A nanobody against a 10 kDa chaperonin

The surface covered by the binder was a patchwork of strands and loops, where nonpolar side chains lay among acidic, basic and amide groups. It belonged to a 10 kDa chaperonin from the Terrabacteria group, and the binder was a nanobody that reached it through its three variable loops, CDR1, CDR2 and CDR3. All structures and outcomes described here came from a computational model and, however plausible, were not verified by measurement.

The target sequence, which may represent one domain of the protein: MIKPINDYVLLEEVMQETTTKSGIIVNTEEEPEDNIGLVVAVSDSVKNIKVNDKVIFESYHTKKVKHDGKEYLMISEKDILGIIE

The starting nanobody: QVQLVESGGGSVQAGGSLRLSCAASGSVSSLRVMGWFRQAPGKEREGVAALIVSTGATYYANSVKGRFTVSLDNAKNTVYLQMNSLKPEDTALYYCAAATKLYNNYLNPERYDYWGQGTQVTVSA

Predicted starting complex, target first:
Amino acid sequence: MIKPINDYVLLEEVMQETTTKSGIIVNTEEEPEDNIGLVVAVSDSVKNIKVNDKVIFESYHTKKVKHDGKEYLMISEKDILGIIE
Amino acid sequence: QVQLVESGGGSVQAGGSLRLSCAASGSVSSLRVMGWFRQAPGKEREGVAALIVSTGATYYANSVKGRFTVSLDNAKNTVYLQMNSLKPEDTALYYCAAATKLYNNYLNPERYDYWGQGTQVTVSA
């Protein structure tokens, strides 16, 4: 597991359900929700964001990281725009 | 590809307990969510419990909260469903399922990519 440092946060992308007029979305690659992530880990210095929070983030400043065959996003806390409650 | 194999089903009297297991094999590193579903005769398949692999967070149907516990053993790639205080209405074929993507509703069967064959749970009064 990656442990973020320096106010970084580790995220996984959250996908948005889309419905076509045909009503079929099975086996369709869905686009990520517009900058929604699930918090997987936080650096010790991050105080306002917790594991399992869903957040809105600025995607332009994300770093894609692969670890143990999984893709994650790393981003500084300052580029997280909000927590979805 | 991922294969899911359930075990641990059986018959029990009301108030009893069972523990279901689901062993995952194949491309298991791609899995994001593990879930348990059930289907009683003449009814639609319904979500029972789910676990997010990366965070360990768990979600439960209201009908099983406080009675069922989902857990994951990462070393064995095995998800469990501990079922306590069983009721006759828990009688169903129980399915293990897995998803490679995160969505907002973890108990929606349409979002799961892989399914086991199911294991029967029967609870007698």

Residues are numbered sequentially along each chain, not by an antibody scheme. At the outset, CDR1 lay against the target's Lys70 and Glu12, CDR2 covered Leu38, Val40, Val51 and Asn52, and CDR3 ran beside Met15, Gln16 and Glu17. Each trial altered the working design, meaning the best design found up to that point, and was judged against it.

The first trial combined L31F in CDR1 with L102F in CDR3, and the predicted effect was much weaker binding. The binder's Leu31 had made a backbone hydrogen bond to the target's Lys70, while Leu102 had packed against Glu12 and Leu38 and paired its backbone with that of Met15. The variant could not be placed reliably on the target, so the contacts offered no explanation, and the pair was discarded.

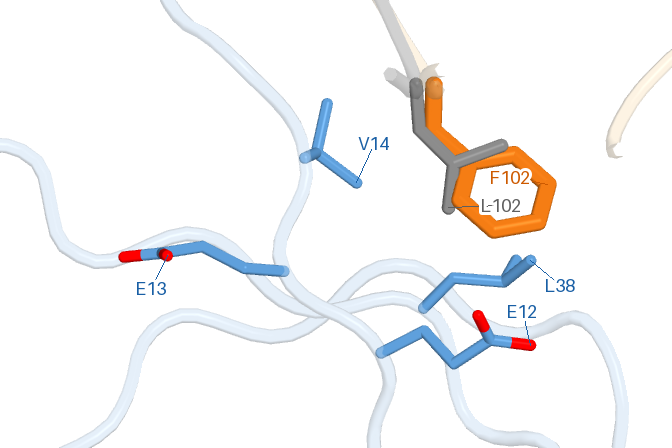
L102F beside the target's Glu12, Glu13, Val14 and Leu38, with the old side chain in gray, the new one in orange and target residues in blue. Only one of the repeated predictions is pictured each time, with dashes for its possible hydrogen bonds; the text follows the consensus of the predictions, so the two can differ.

Following I52L in CDR2, the target was predicted to be bound better. The binder's Ile52 had only grazed the target's Leu38, whereas leucine packed against it. Moving the branch one carbon farther from the backbone probably brought nonpolar surface within reach. The binder's Arg32 also gained a hydrogen bond to the backbone of Glu71. I52L entered the working design.

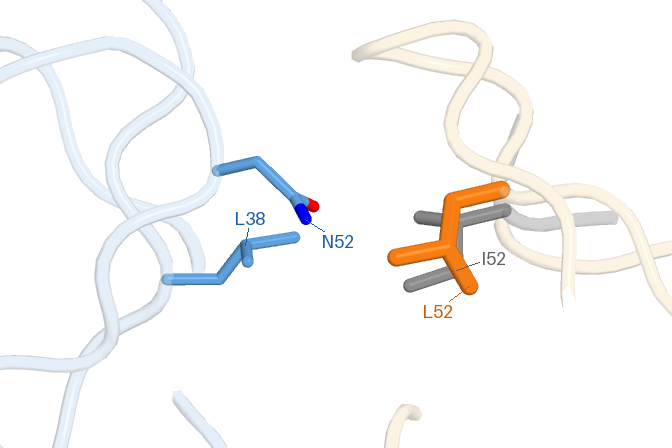
I52L with the target's Leu38 and Asn52.

With T55L, also in CDR2, the computed affinity fell sharply. The binder's Thr55 had packed against the target's Leu38, Val51 and Asn52 and hydrogen-bonded to that asparagine. Leucine is larger and has no hydroxyl, either of which might have mattered, but the model settled on no trustworthy arrangement of the complex. Threonine stayed.

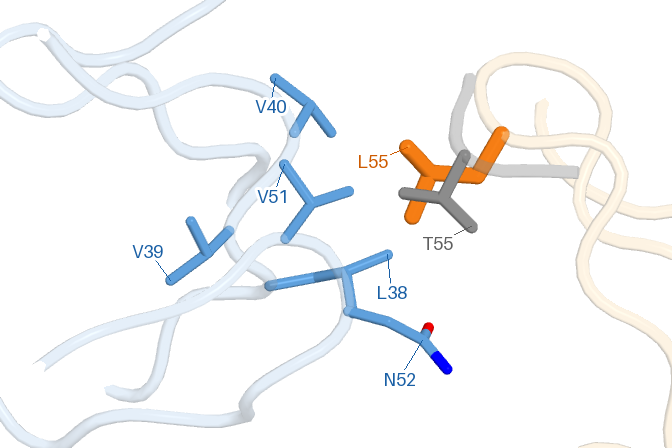
T55L among the target's Leu38, Val39, Val40, Val51 and Asn52.

As a result of S30Q and R32Y in CDR1, predicted affinity was gained. Position 30 made only glancing contact before and after. Tyr32 gave up the arginine's salt bridge to the target's Glu12, but kept its packing on Glu12 and Lys70 and its hydrogen bond to the Glu71 backbone. A neutral ring may have been a better neighbour for Lys70 than another positive charge, although the replacements were not tested separately. Elsewhere, the binder's Ser54 gained a hydrogen bond to Lys70, Leu102 shifted its packing from Glu12 to Val14, and Tyr103 left Gln16. Both replacements were carried forward.

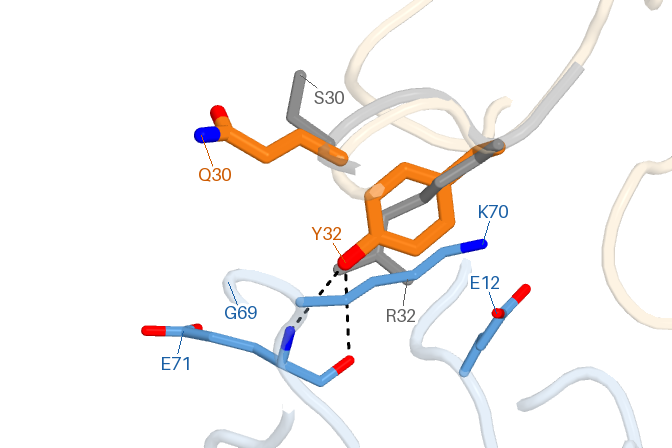
R32Y and S30Q with the target's Glu12, Gly69, Lys70 and Glu71.

The interaction made by the Y106M variant, altered in CDR3, was predicted to keep about the strength of the working design. The binder's Tyr106 had hydrogen-bonded to the target's Lys54, and methionine found no lasting partner. That bond apparently contributed little, as is common when water competes for polar groups. The replacement was not adopted.

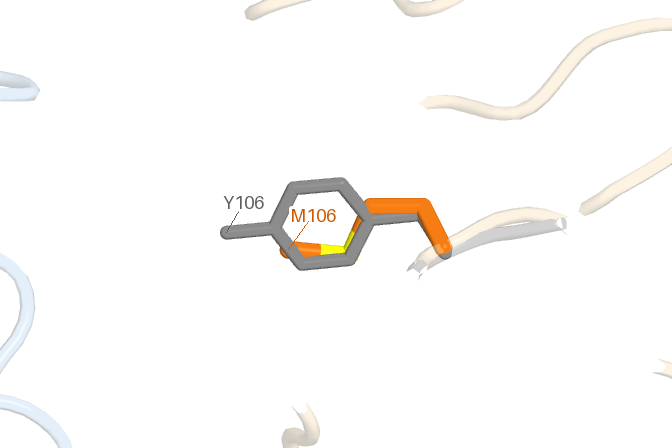
Y106M, with the old binder laid onto the new pose and no target residue near enough to be drawn.

Y32K in CDR1 and N104R in CDR3 were evaluated together, and this binder was expected to bind far more weakly. Lys32 formed a salt bridge with the target's Glu12 but lost the tyrosine's packing and its bond to Glu71. Arg104 traded the asparagine's hydrogen bond to Lys54 for a backbone bond to Glu17. The binder's Ser29, Leu31 and Ser54 also lost hydrogen bonds to Asp68 or Lys70. The salt bridge evidently did not compensate, though blame could not be divided between the replacements. Neither was kept.

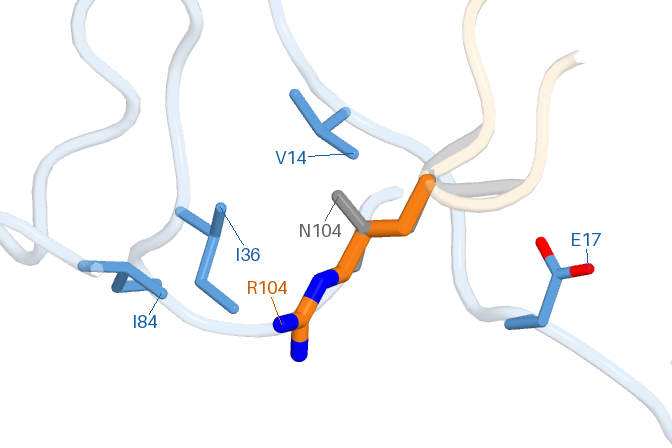
N104R with the target's Val14, Glu17, Ile36 and Ile84, the old binder laid onto the new pose.

The predicted effect of Y32H alone was a large weakening of binding. Histidine still packed on the target's Glu12 and Lys70, and it hydrogen-bonded to Glu12, but the bond to the Glu71 backbone disappeared, as did that between the binder's Asn104 and Lys54. Arginine and tyrosine had both reached Glu71, while lysine and histidine had not, which suggested that this reach mattered more than a polar contact with Glu12. Tyrosine was retained.

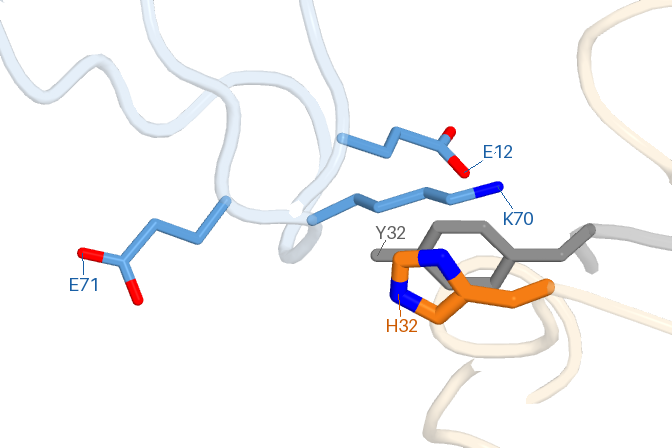
Y32H with the target's Glu12, Lys70 and Glu71.

Following T55S in CDR2, the model had the target bound less well. Serine preserved the hydrogen bond to the target's Asn52 but lost the threonine's packing against Leu38, Val40, Val51 and Asn52. Since the two residues differ only by a methyl group, that small nonpolar contribution appeared to count. The replacement was dropped.

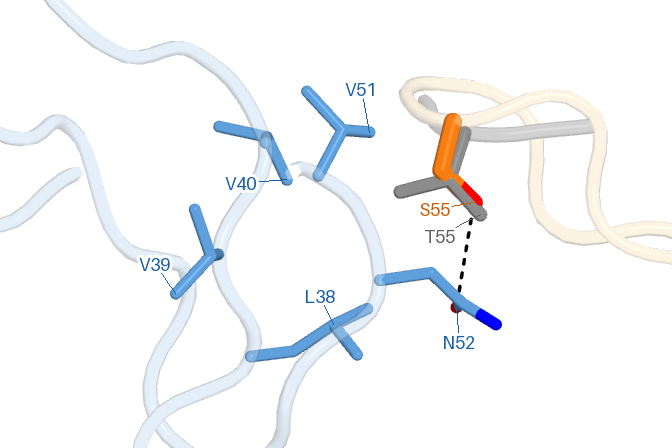
T55S with the target's Leu38, Val39, Val40, Val51 and Asn52.

With Y103K in CDR3, predicted affinity dropped steeply. Like the tyrosine, lysine packed on the target's Met15, and it added packing and a salt bridge with Glu30. However, the neighbouring binder residue Lys101 lost its own contact with Met15. A broad ring probably covered the methionine better than a flexible charged chain, and a salt bridge must pay for the water it displaces. Tyr103 remained.

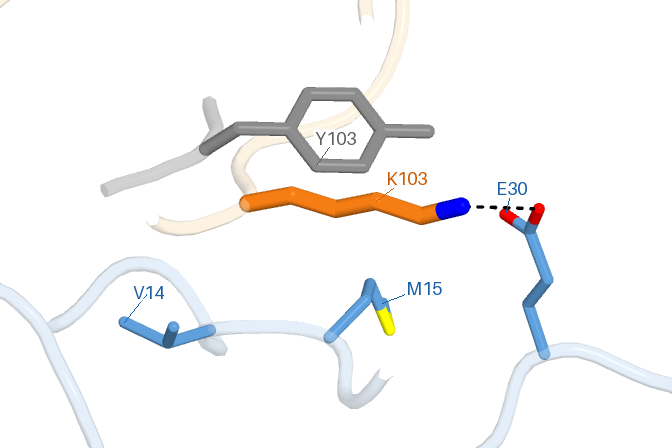
Y103K with the target's Val14, Met15 and Glu30.

As a result of Y106S, affinity was neither appreciably gained nor lost in the model. The hydrogen bond to the target's Lys54 vanished, and serine made no persistent contact in its place. Together with the methionine variant, this suggested that position 106 was undemanding. The working design was unchanged.

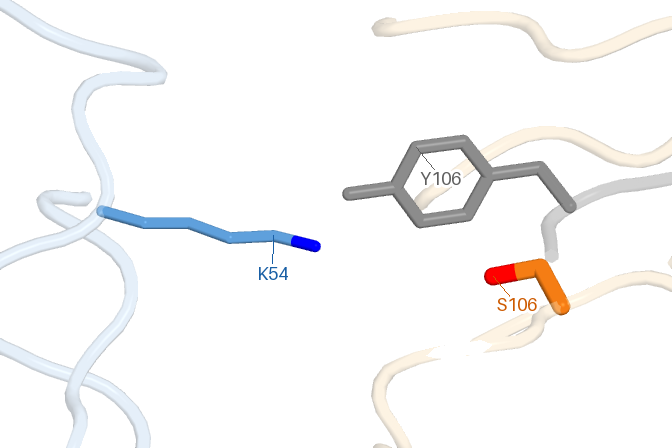
Y106S with the target's Lys54.

The interaction made by the T55M variant was computed to lose much of its strength. Methionine packed on the target's Leu38 and Val51 but gave up Val40 and all contact with Asn52. Other contacts went too, including the binder's Leu52 on Leu38 and Lys101 on Met15. With leucine, serine and methionine all faring worse, the site seemed to require a compact residue offering both a hydroxyl and a methyl group. Threonine was kept.

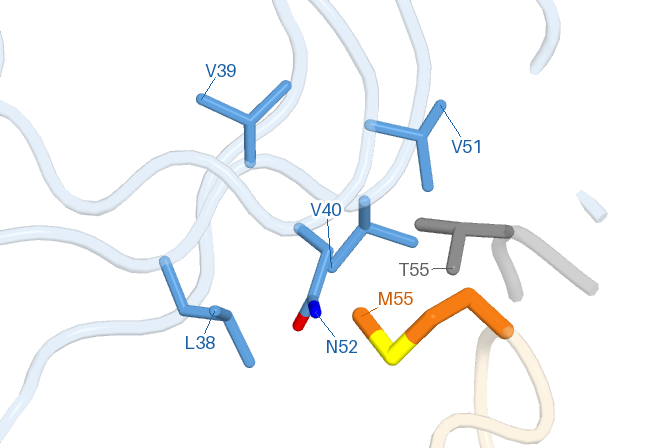
T55M with the target's Leu38, Val39, Val40, Val51 and Asn52.

When R111T in CDR3 was evaluated, the binder was predicted to bind about as strongly as the working design. The arginine's salt bridge with the target's Glu17 gave way to simple packing on the same residue, so the charge pair was probably worth little. The replacement was not carried forward.

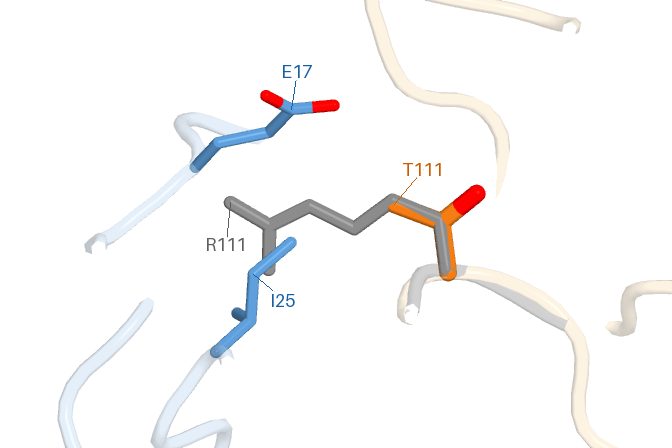
R111T with the target's Glu17 and Ile25, the old binder laid onto the new pose.

The computed effect of L31Q in CDR1 with L102Y in CDR3 was far weaker binding. Gln31 kept the backbone hydrogen bond to the target's Lys70. Tyr102 retained the leucine's contacts with Val14, Leu38 and Met15 and added packing and a hydrogen bond with Glu12, while the binder's Ser29 exchanged its bond to Asp68 for one to Lys70. These contacts did not account for so large a loss, and both replacements were set aside.

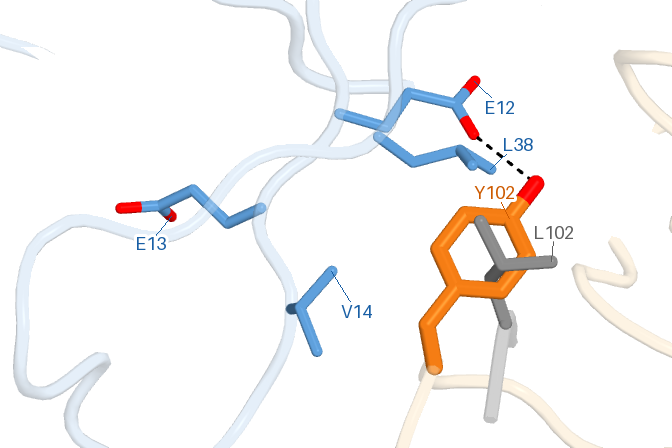
L102Y with the target's Glu12, Glu13, Val14 and Leu38.

Following Y32H in CDR1 and Y103F in CDR3, the target was expected to be bound much worse. The tyrosines had engaged the target's Glu12, Lys70 and Glu71 from position 32 and Met15 from position 103, but the variant yielded no dependable structure for comparison. Because Y32H had been very damaging alone, the trial said little about Phe103. Both tyrosines stayed.

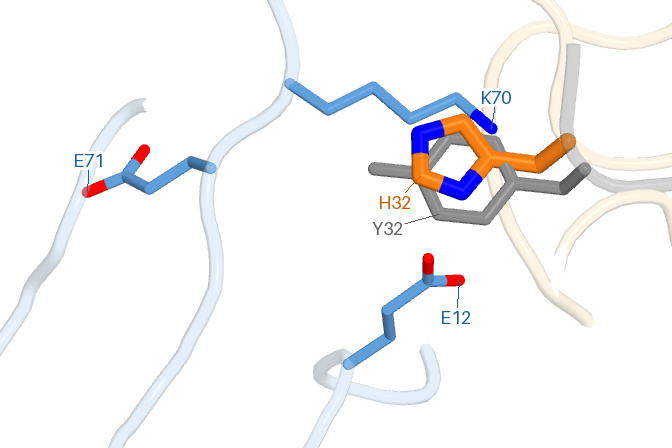
Y32H shown with the target's Glu12, Lys70 and Glu71.

With L31F alone, predicted affinity rose. Phenylalanine made the same backbone hydrogen bond to the target's Lys70 as leucine, and the binder's Ser29 gained a backbone bond to that lysine. The ring had no target contact of its own, so it may have acted by shaping CDR1. The result cast suspicion on L102F in the first trial, although the surrounding sequence had since changed. L31F joined the working design.

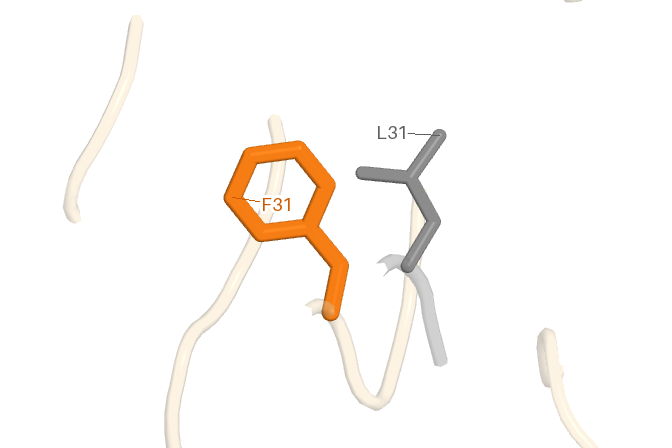
L31F, with no target residue near enough to be drawn.

As a result of V53P in CDR2 and Y106Q in CDR3, modelled affinity was lost. Val53 had just brushed the target's Lys70 and Tyr106 had bonded to Lys54, but neither new residue held a contact. The binder's Leu52 and Ser54 also lost Leu38 and Lys70, respectively, and Ser29 lost Asp68. Since position 106 had tolerated other changes, distortion of CDR2 by proline was the likelier, though unproven, cause. The pair was rejected.

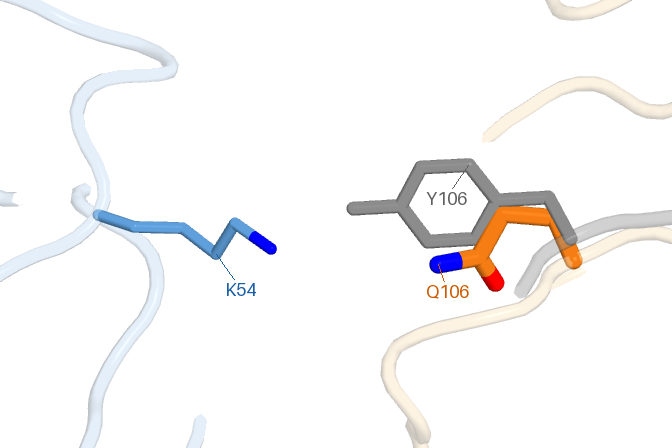
Y106Q with the target's Lys54.

The interaction made by the Y103P variant was predicted to lose strength. Proline abandoned the packing on the target's Met15 and scarcely reached Val14. Farther away, the binder's Ser29, Thr55 and Tyr59 lost contacts with Lys70, Leu38 and Asn52, respectively. As with lysine, removing the ring from Met15 was a plausible cause, and tyrosine was retained.

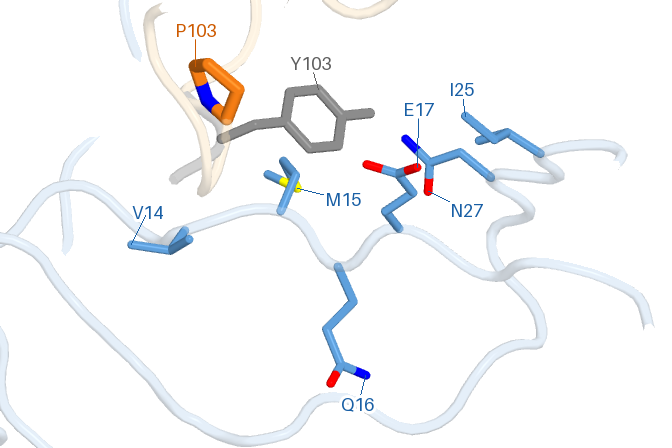
Y103P with the target's Val14, Met15, Gln16, Glu17, Ile25 and Asn27.

L52H in CDR2 and R111I in CDR3 were evaluated together, and the computed binding was about as strong as before. His52 kept the packing on the target's Leu38 and added a hydrogen bond to Glu12. Ile111 lost the salt bridge to Glu17 and most of the contact with Ile25. The binder's Thr55 and Tyr59 lost their bonds to the target's Asn52, while Asn104 gained a backbone bond to Glu17. Gains and losses may have cancelled, and neither replacement was adopted.

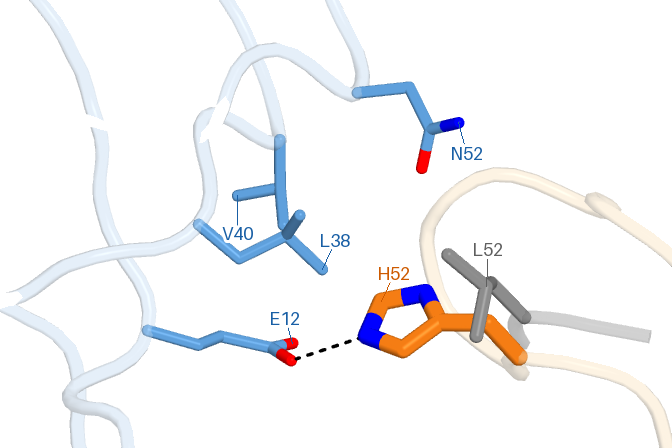
L52H with the target's Glu12, Leu38, Val40 and Asn52.

The best design overall carried S30Q, L31F, R32Y and I52L. Its interface was modelled with confidence, and it was predicted to bind far better than the starting nanobody.

The final sequence: QVQLVESGGGSVQAGGSLRLSCAASGSVSQFYVMGWFRQAPGKEREGVAALLVSTGATYYANSVKGRFTVSLDNAKNTVYLQMNSLKPEDTALYYCAAATKLYNNYLNPERYDYWGQGTQVTVSA

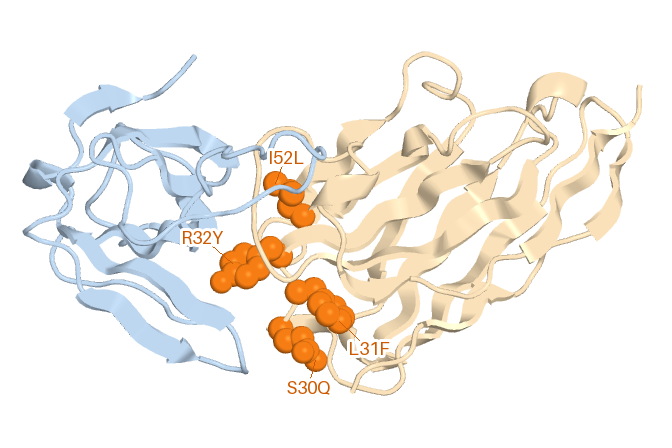
The whole final complex, with the target in pale blue, the binder in pale orange and the side chains that differ from the start as orange spheres.

Taken together, the predictions favored close packing supported by hydrogen bonds, several of them to the target's backbone. In CDR1 they favored phenylalanine at position 31 and tyrosine at 32, the latter lying on the target's Glu12 and Lys70 and reaching Glu71. In CDR2 they favored leucine over isoleucine at 52, against Leu38, and threonine at 55, where it joined nonpolar packing to a hydrogen bond with the target's Asn52. In CDR3 they favored keeping Leu102 against Val14 and Leu38, and the ring of Tyr103 on Met15. Positions 106 and 111 appeared tolerant.

The predictions disfavored histidine at 32, larger or smaller residues at 55, and lysine or proline at 103. Lysine at 32, proline at 53, aromatic rings at 102 and arginine at 104 were also suspect, though each was tried only alongside another replacement. No variant that introduced a salt bridge improved predicted binding, so the acidic groups of this surface gave little reason to trade well-fitted packing for charge.